Reshaping a minibinder against a DUF3786 protein

The target is a DUF3786 domain-containing protein from the TACK group of archaea, and the sequence used here may be just one domain of it.

Target sequence: MEARSTLRPSDLIDIRGFEGGQAHHRFLVESLKQRLPVIKHLSRDDAARVAEALGGELVDFKIDEATEWALKVSPFKGFYIYFVLQRYSPEFEDRLLAFYNKEAPELGVPAEDASDFTVLYANAIIYAARRTLNRELPRLSRYL

The site combines helical residues, including Ala53, Leu54 and a stretch from Asp113 to Arg131, with loop residues such as Ser74 to Lys77. The binder has 64 residues and three helices.

Starting binder: QGSDNQDEYESLRKVVNISQARKSSSIDEEEKEYFKRKIFKFLKKVYGDNESKAKFLFQSLMDD

Predicted structure:
Amino acid sequence: MEARSTLRPSDLIDIRGFEGGQAHHRFLVESLKQRLPVIKHLSRDDAARVAEALGGELVDFKIDEATEWALKVSPFKGFYIYFVLQRYSPEFEDRLLAFYNKEAPELGVPAEDASDFTVLYANAIIYAARRTLNRELPRLSRYL
Amino acid sequence: QGSDNQDEYESLRKVVNISQARKSSSIDEEEKEYFKRKIFKFLKKVYGDNESKAKFLFQSLMDD
Repeated sequence: MEARSTLRPSDLIDIRGFEGGQAHHRFLVESLKQRLPVIKHLSRDDAARVAEALGGELVDFKIDEATEWALKVSPFKGFYIYFVLQRYSPEFEDRLLAFYNKEAPELGVPAEDASDFTVLYANAIIYAARRTLNRELPRLSRYL
Repeated sequence: QGSDNQDEYESLRKVVNISQARKSSSIDEEEKEYFKRKIFKFLKKVYGDNESKAKFLFQSLMDD
């Protein structure tokens, strides 16, 4: 089935598009990887319910054919985070990625802040999932 | 418009800063509770029109 997207990869940037972004890229990738064991259990329908709880939405965006869902949230006006889950298992490890609207750096938000807000919202996704879904999800080694 | 999102950004930056300070091993339980209340006040300020969002963000900053 051929998928259609209202967002294209050229509409978004990753953390490296922000001031200081190269220095924060590895940290953010590892932070999202740490949350992946919980977040990977969200189906498309689960992710839609979680997005609604956070004032966000699922969007029609695909990195590749493995893209399961793309979840858009907004920490504040004009700054958008897109969490994208790619399902590759069992052959390869699943991935959780974050992208941003390409205009976000123009708000003067440095990569450190963008990264902090992204981790904040990744945690919020987990907590919203536990509250809004009627099933048990794995616990992380920390408070999640 | 620009000042609106700048105010929201700065408030959210404060929330994150206070949360990081709250997780310091050098503060006692009274200080942790004080910071918890401040975080809640700032989140209600930024997200008061979406109580669900505010609660889940608050929970993501707390580890109760």

All structures and binding effects below are model predictions, not experimental findings. Each mutant is built on, and compared with, the best design so far, called the incumbent. Substitutions always refer to the binder.

1. What happens when E8K in helix 1 joins K53M, F56A and L57F in helix 3? Result: The mutant is expected to be a much weaker binder and is set aside. Ala56 gives up most of the ring's packing against the target's Ala53, Leu54, Tyr127, Ala128 and Arg131. Met53 and Lys8 lose backbone hydrogen bonds to target Ser74 and Lys77 respectively, while Phe57 keeps leucine's partners. Lost packing and lost polar contacts could each contribute.

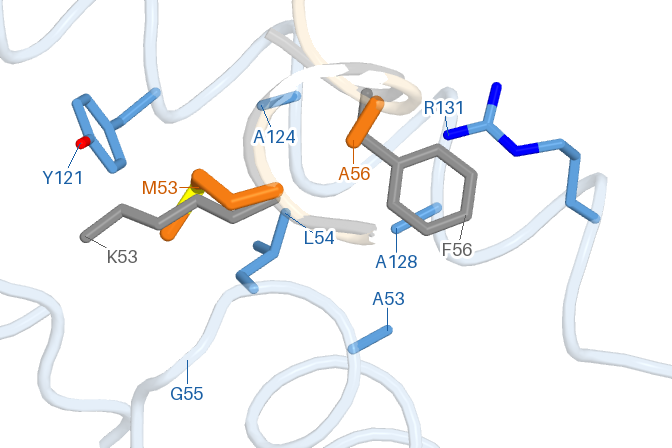
K53M and F56A near target Leu54, Tyr121 and Arg131, with old side chains gray, new ones orange and target residues blue. Dashes in these pictures mark polar contacts in a single prediction; the text counts only contacts that most of the models share.

2. How do Y9K, S52D, S60M and M62D fare together? Result: By the model, this mutant is far less likely to bind. It has no reliable placement, so its contacts cannot be read. In the incumbent, Tyr9 lies against the target's Phe76, Val109 and Phe117 and hydrogen-bonds to Asp113. A flexible, charged lysine seems a poor stand-in for that ring, though the other substitutions may share the blame.

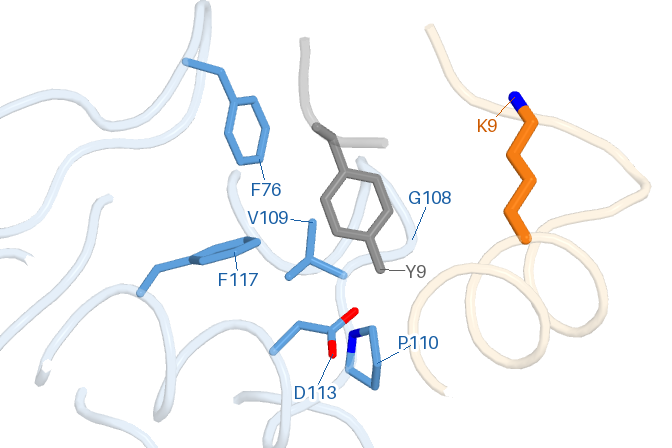
Y9K, laid onto the earlier design's pose, among target Phe76, Val109, Asp113 and Phe117.

3. What does Q59E do in helix 3? Result: The modelled interaction gets stronger, and the mutant becomes the incumbent. Gln59 simply rests against the target's Tyr127. Glutamate keeps that contact, adds a hydrogen bond to it and forms a salt bridge with target Arg131. The side chains are nearly the same shape, so placing a negative charge beside the arginine is the likely benefit.

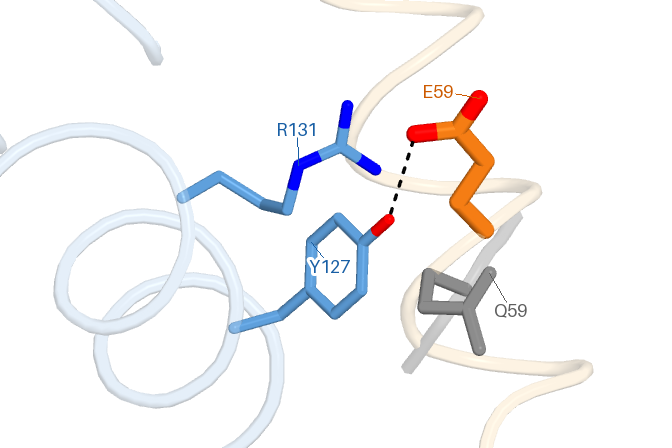
Q59E beside target Tyr127 and Arg131.

4. What is the effect of Y47F in helix 2? Result: The modelled interface deteriorates sharply, so Tyr47 stays. The tyrosine leans on the target's Pro75 and hydrogen-bonds to that residue's backbone and to target Tyr121. With phenylalanine, the model cannot settle on a bound arrangement. Only a hydroxyl has been removed, which suggests that its hydrogen bonds help fix the binder in place.

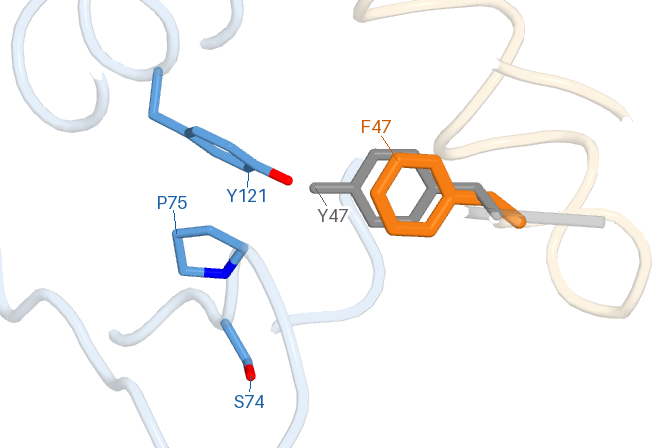
Y47F next to target Ser74, Pro75 and Tyr121.

5. What comes of combining N5A, S52L, F56I and S60V? Result: This mutant is expected to be a stronger binder and takes over as the incumbent. Val60 reaches the target's Leu120, Asn123 and Ala124, where serine touched only Tyr127. Leu52 settles against target Ala53 and Arg131, Ile56 trades target Ala53 for Ala124, and Ala5 stays on target Lys77. Branched hydrophobic side chains plausibly fit this largely nonpolar surface better, but no single substitution can be credited.

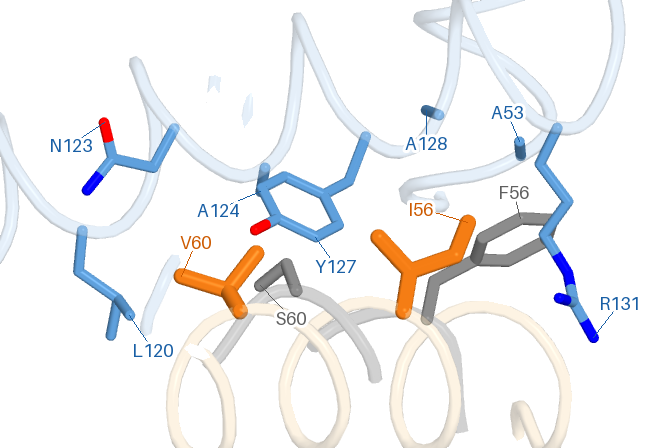
F56I and S60V against target Leu120, Ala124, Tyr127 and Arg131.

6. What about R13K with L52F, L57F and L61F? Result: The modelled interaction gets weaker, and none of them is kept. Phe52 adds contact with the target's Thr132, Phe57 adds Ala124, Phe61 stays on Leu120, and Lys13 forms a salt bridge with Asp113. However, the binder's Tyr47 loses its hold on target Pro75. The bulkier rings may shift the binder enough to cost more than they add.

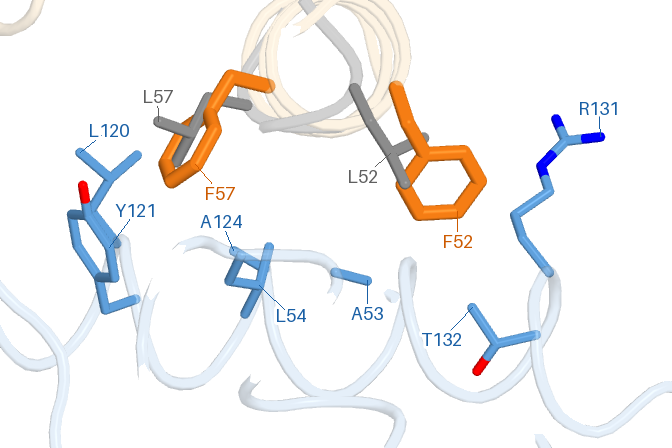
L57F and L52F near target Leu120, Tyr121, Arg131 and Thr132.

7. How does the binder respond to Q1R, Q20N, Y47D and D63E? Result: It is less likely to bind, by the model, and the incumbent stands. The short Asp47 only grazes the target's Tyr121 and no longer reaches Pro75. Glu63 keeps a hydrogen bond to target Tyr127 but loses the packing against it, while Arg1 and Asn20 make no lasting contact. Given the Y47F result, losing the tyrosine is the leading suspect.

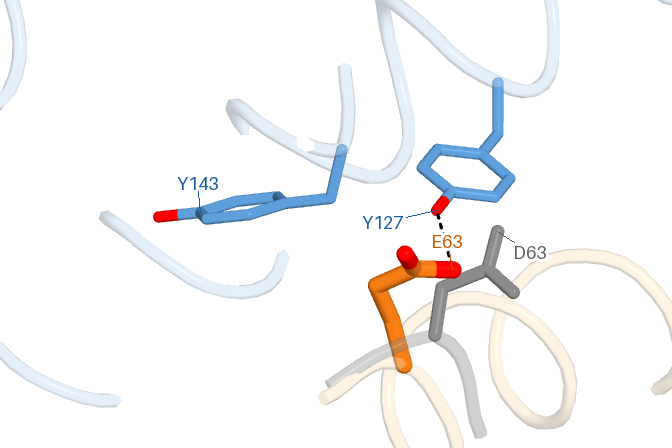
D63E beside target Tyr127 and Tyr143.

8. What does K53F do on its own? Result: The modelled interface deteriorates, so Lys53 is retained. Phenylalanine lies against the target's Leu54 and Tyr121, as lysine does, but cannot make lysine's hydrogen bonds to Tyr121 and the backbones of Leu54 and Ser74. The binder's Tyr47 also loses its hydrogen bond to Tyr121 and its packing on Pro75. This position appears to need a polar tip as well as a nonpolar stem.

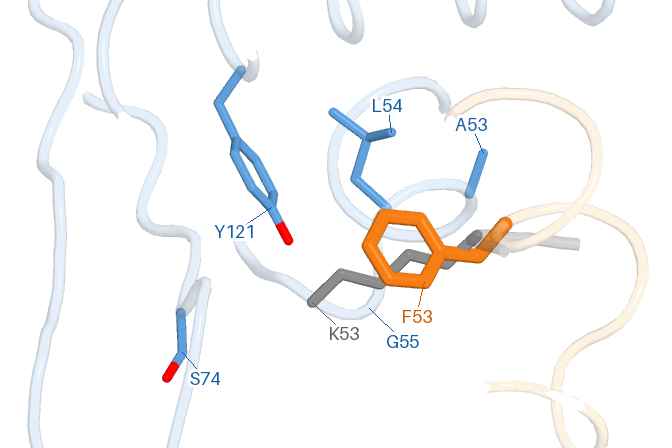
K53F among target Leu54, Ser74 and Tyr121.

9. Where do Y9S, L52F, K53R and L61N lead? Result: A far weaker binder is expected, and the mutant is dropped. No dependable pose emerges, so any explanation rests on the old contacts. Serine is too small to replace Tyr9's ring, asparagine puts a polar group where Leu61 meets target Leu120, and arginine may not fit Lys53's hydrogen-bonding pattern. Their effects cannot be separated from each other or from L52F.

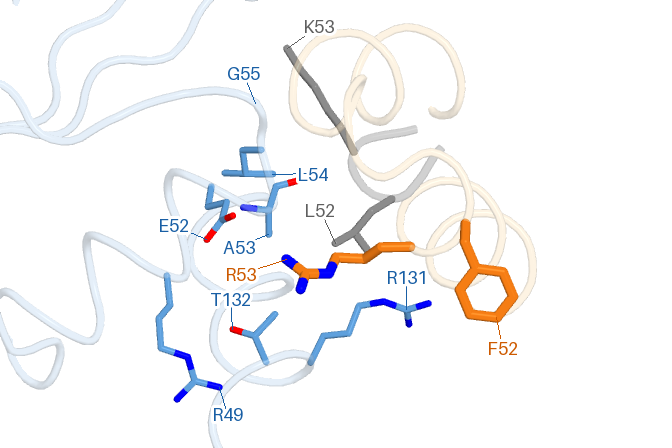
K53R and L52F, laid onto the earlier design's pose, near target Ala53, Leu54 and Arg131.

10. What follows from R13K, S19G, S24A and D63N? Result: The modelled interaction is about the same, and the incumbent remains. Lys13 gains a salt bridge with the target's Asp113, while Asn63 keeps target Tyr143 but lets go of Tyr127. Positions 19 and 24 have no steady contact before or after. The gain and loss may offset each other, or both may be minor.

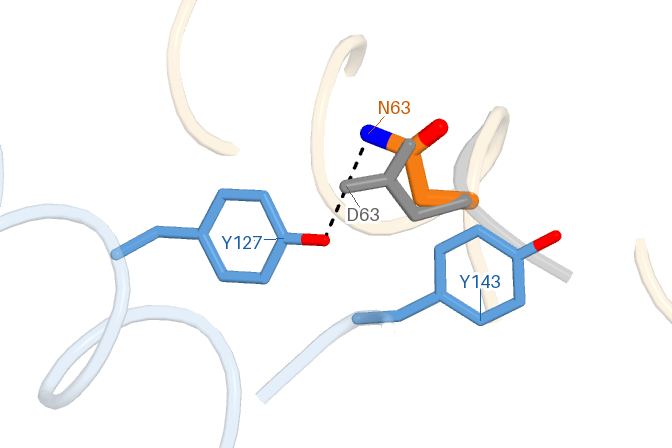
D63N near target Tyr127 and Tyr143.

11. What does K55Q change in helix 3? Result: By the model, the mutant is about as likely to bind as before, and it is not adopted. The binder's Lys55 sits against the target's Arg131, putting like charges close together. Glutamine replaces that with a hydrogen bond. This looks favorable, and the contacts do not explain why it brings no clear gain.

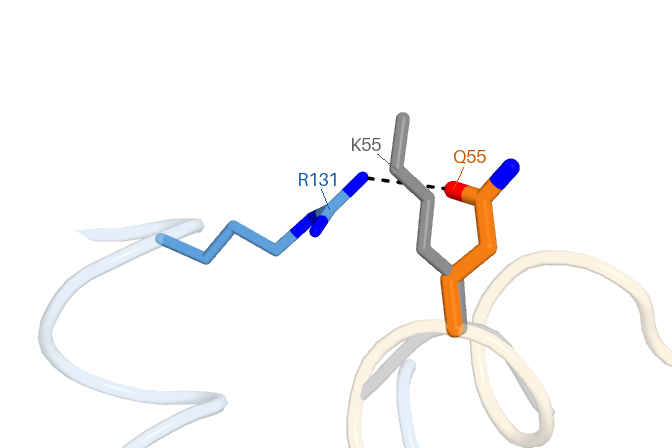
K55Q beside target Arg131.

12. How does F35Y in helix 2 fare? Result: The modelled interface is essentially unchanged, and Phe35 stays. Neither ring has a steady contact with the target, so the added hydroxyl presumably has no partner there.

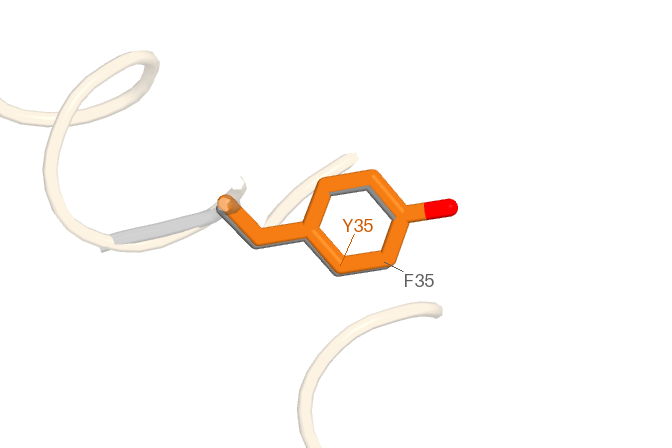
F35Y, with no target residue close enough to be drawn.

13. What do S3L, S11L, K45M and D63N do together? Result: The mutant is more likely to bind, by the model, and becomes the incumbent. Leu3, in the opening loop, gains a hydrogen bond to the target's Lys77 through its backbone. Asn63 keeps the hydrogen bond to target Tyr127 and the contact with Tyr143, though it stops packing on Tyr127. Leu11 and Met45 make no steady target contact and might act through the binder's own fold. The source of the gain is unresolved, and D63N also appeared in a mutant that made no difference.

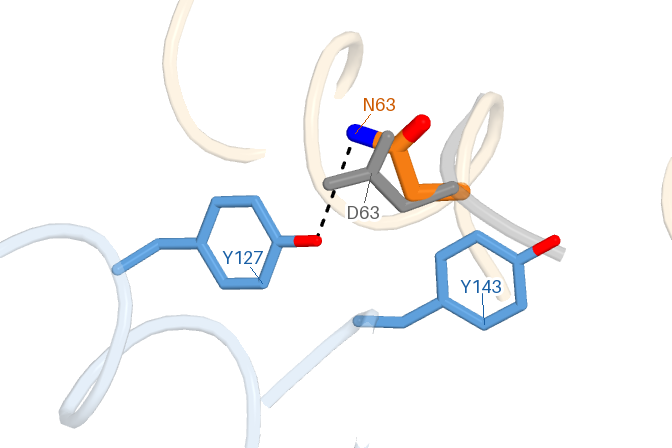
D63N with target Tyr127 and Tyr143.

14. What is the outcome of Q6E, D7E, E33D and D64G? Result: Predicted binding stays about level, so these are not carried forward. Positions 6 and 64 lose only glancing contacts with the target's Leu107 and Asn123, and positions 7 and 33 have no steady contact to lose. These peripheral residues seem to contribute little.

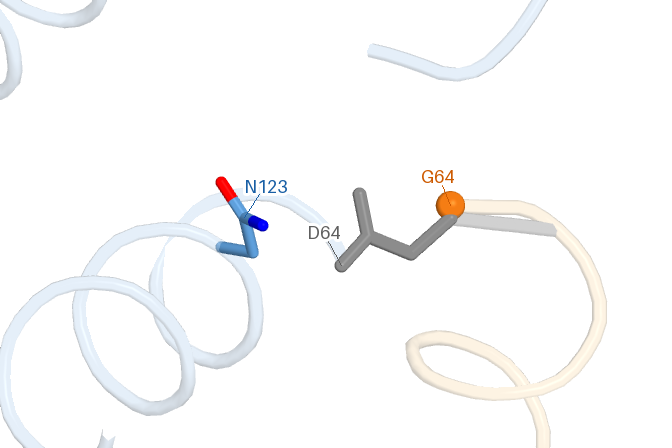
D64G near target Asn123.

15. What happens with L12M, Y47L, K53Y and V60L? Result: The modelled interaction gets much weaker, and the incumbent holds. Leu47 loses the hydrogen bonds to the target's Pro75 and Tyr121 and hardly reaches either. Met12 also leaves Pro75, and Leu60 leaves target Tyr127. Tyr53 preserves hydrogen bonds to target Ser74 and Tyr121, though not to Leu54. Losing Tyr47 is again a likely cause, although it is not isolated here.

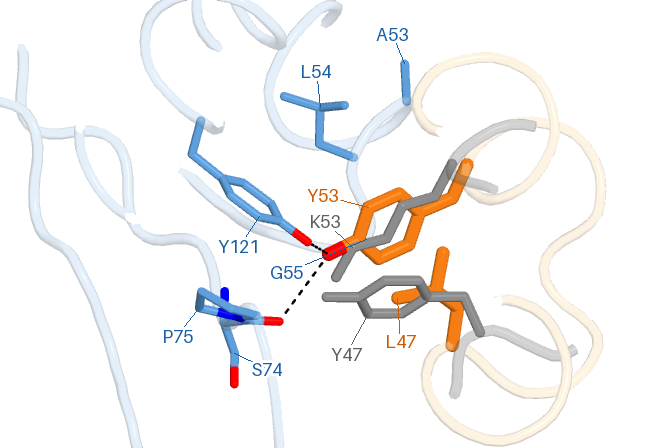
K53Y and Y47L around target Leu54, Ser74, Pro75 and Tyr121.

16. What does Q1S do at the binder's N-terminus? Result: The mutant is expected to bind about as well as the incumbent and does not replace it. Gln1 has no steady target contact, and serine merely brushes the target's Lys77, probably too lightly to matter.

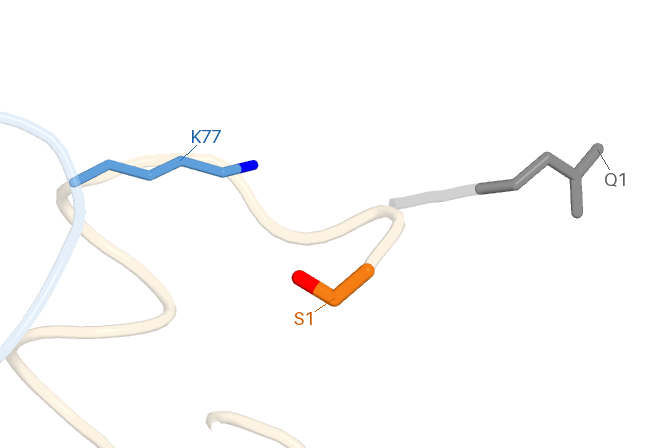
Q1S near target Lys77, with the old binder laid onto the new pose.

The best design overall is mutant 13, carrying S3L, N5A, S11L, K45M, S52L, F56I, Q59E, S60V and D63N. It is expected to be a much stronger binder than the starting design, and the model is confident in its interface.

Final binder: QGLDAQDEYELLRKVVNISQARKSSSIDEEEKEYFKRKIFKFLKMVYGDNELKAKILFEVLMND

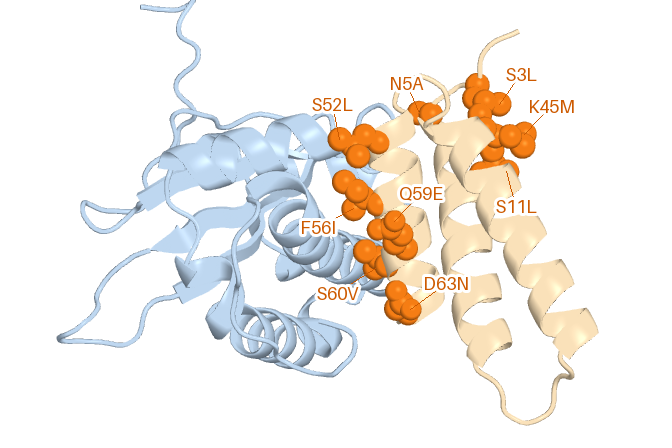
The final complex, with the target pale blue, the binder pale orange and side chains that differ from the start as orange spheres.

So what does this target want? The predictions favor a binder with Tyr47 and Lys53, whose polar tips hydrogen-bond to the target's Tyr121 and nearby backbone. They also favor an acid at position 59, facing target Arg131. Single substitutions support each of these choices.

With less direct evidence, they favor Tyr9 and Leu12 against the patch around target Phe117, and aliphatic side chains at binder positions 52, 56, 57, 60 and 61 along the surface formed by target Ala53, Leu54 and Leu120 to Arg131. Binder positions 1, 35 and 55 tolerate the replacements tried.

The clearest things to avoid, by the model, are removing Tyr47's hydroxyl and replacing Lys53 with a purely nonpolar side chain. Replacing Tyr9, shrinking position 56 to alanine and crowding helix 3 with phenylalanines also look unfavorable, though each was tested only alongside other changes.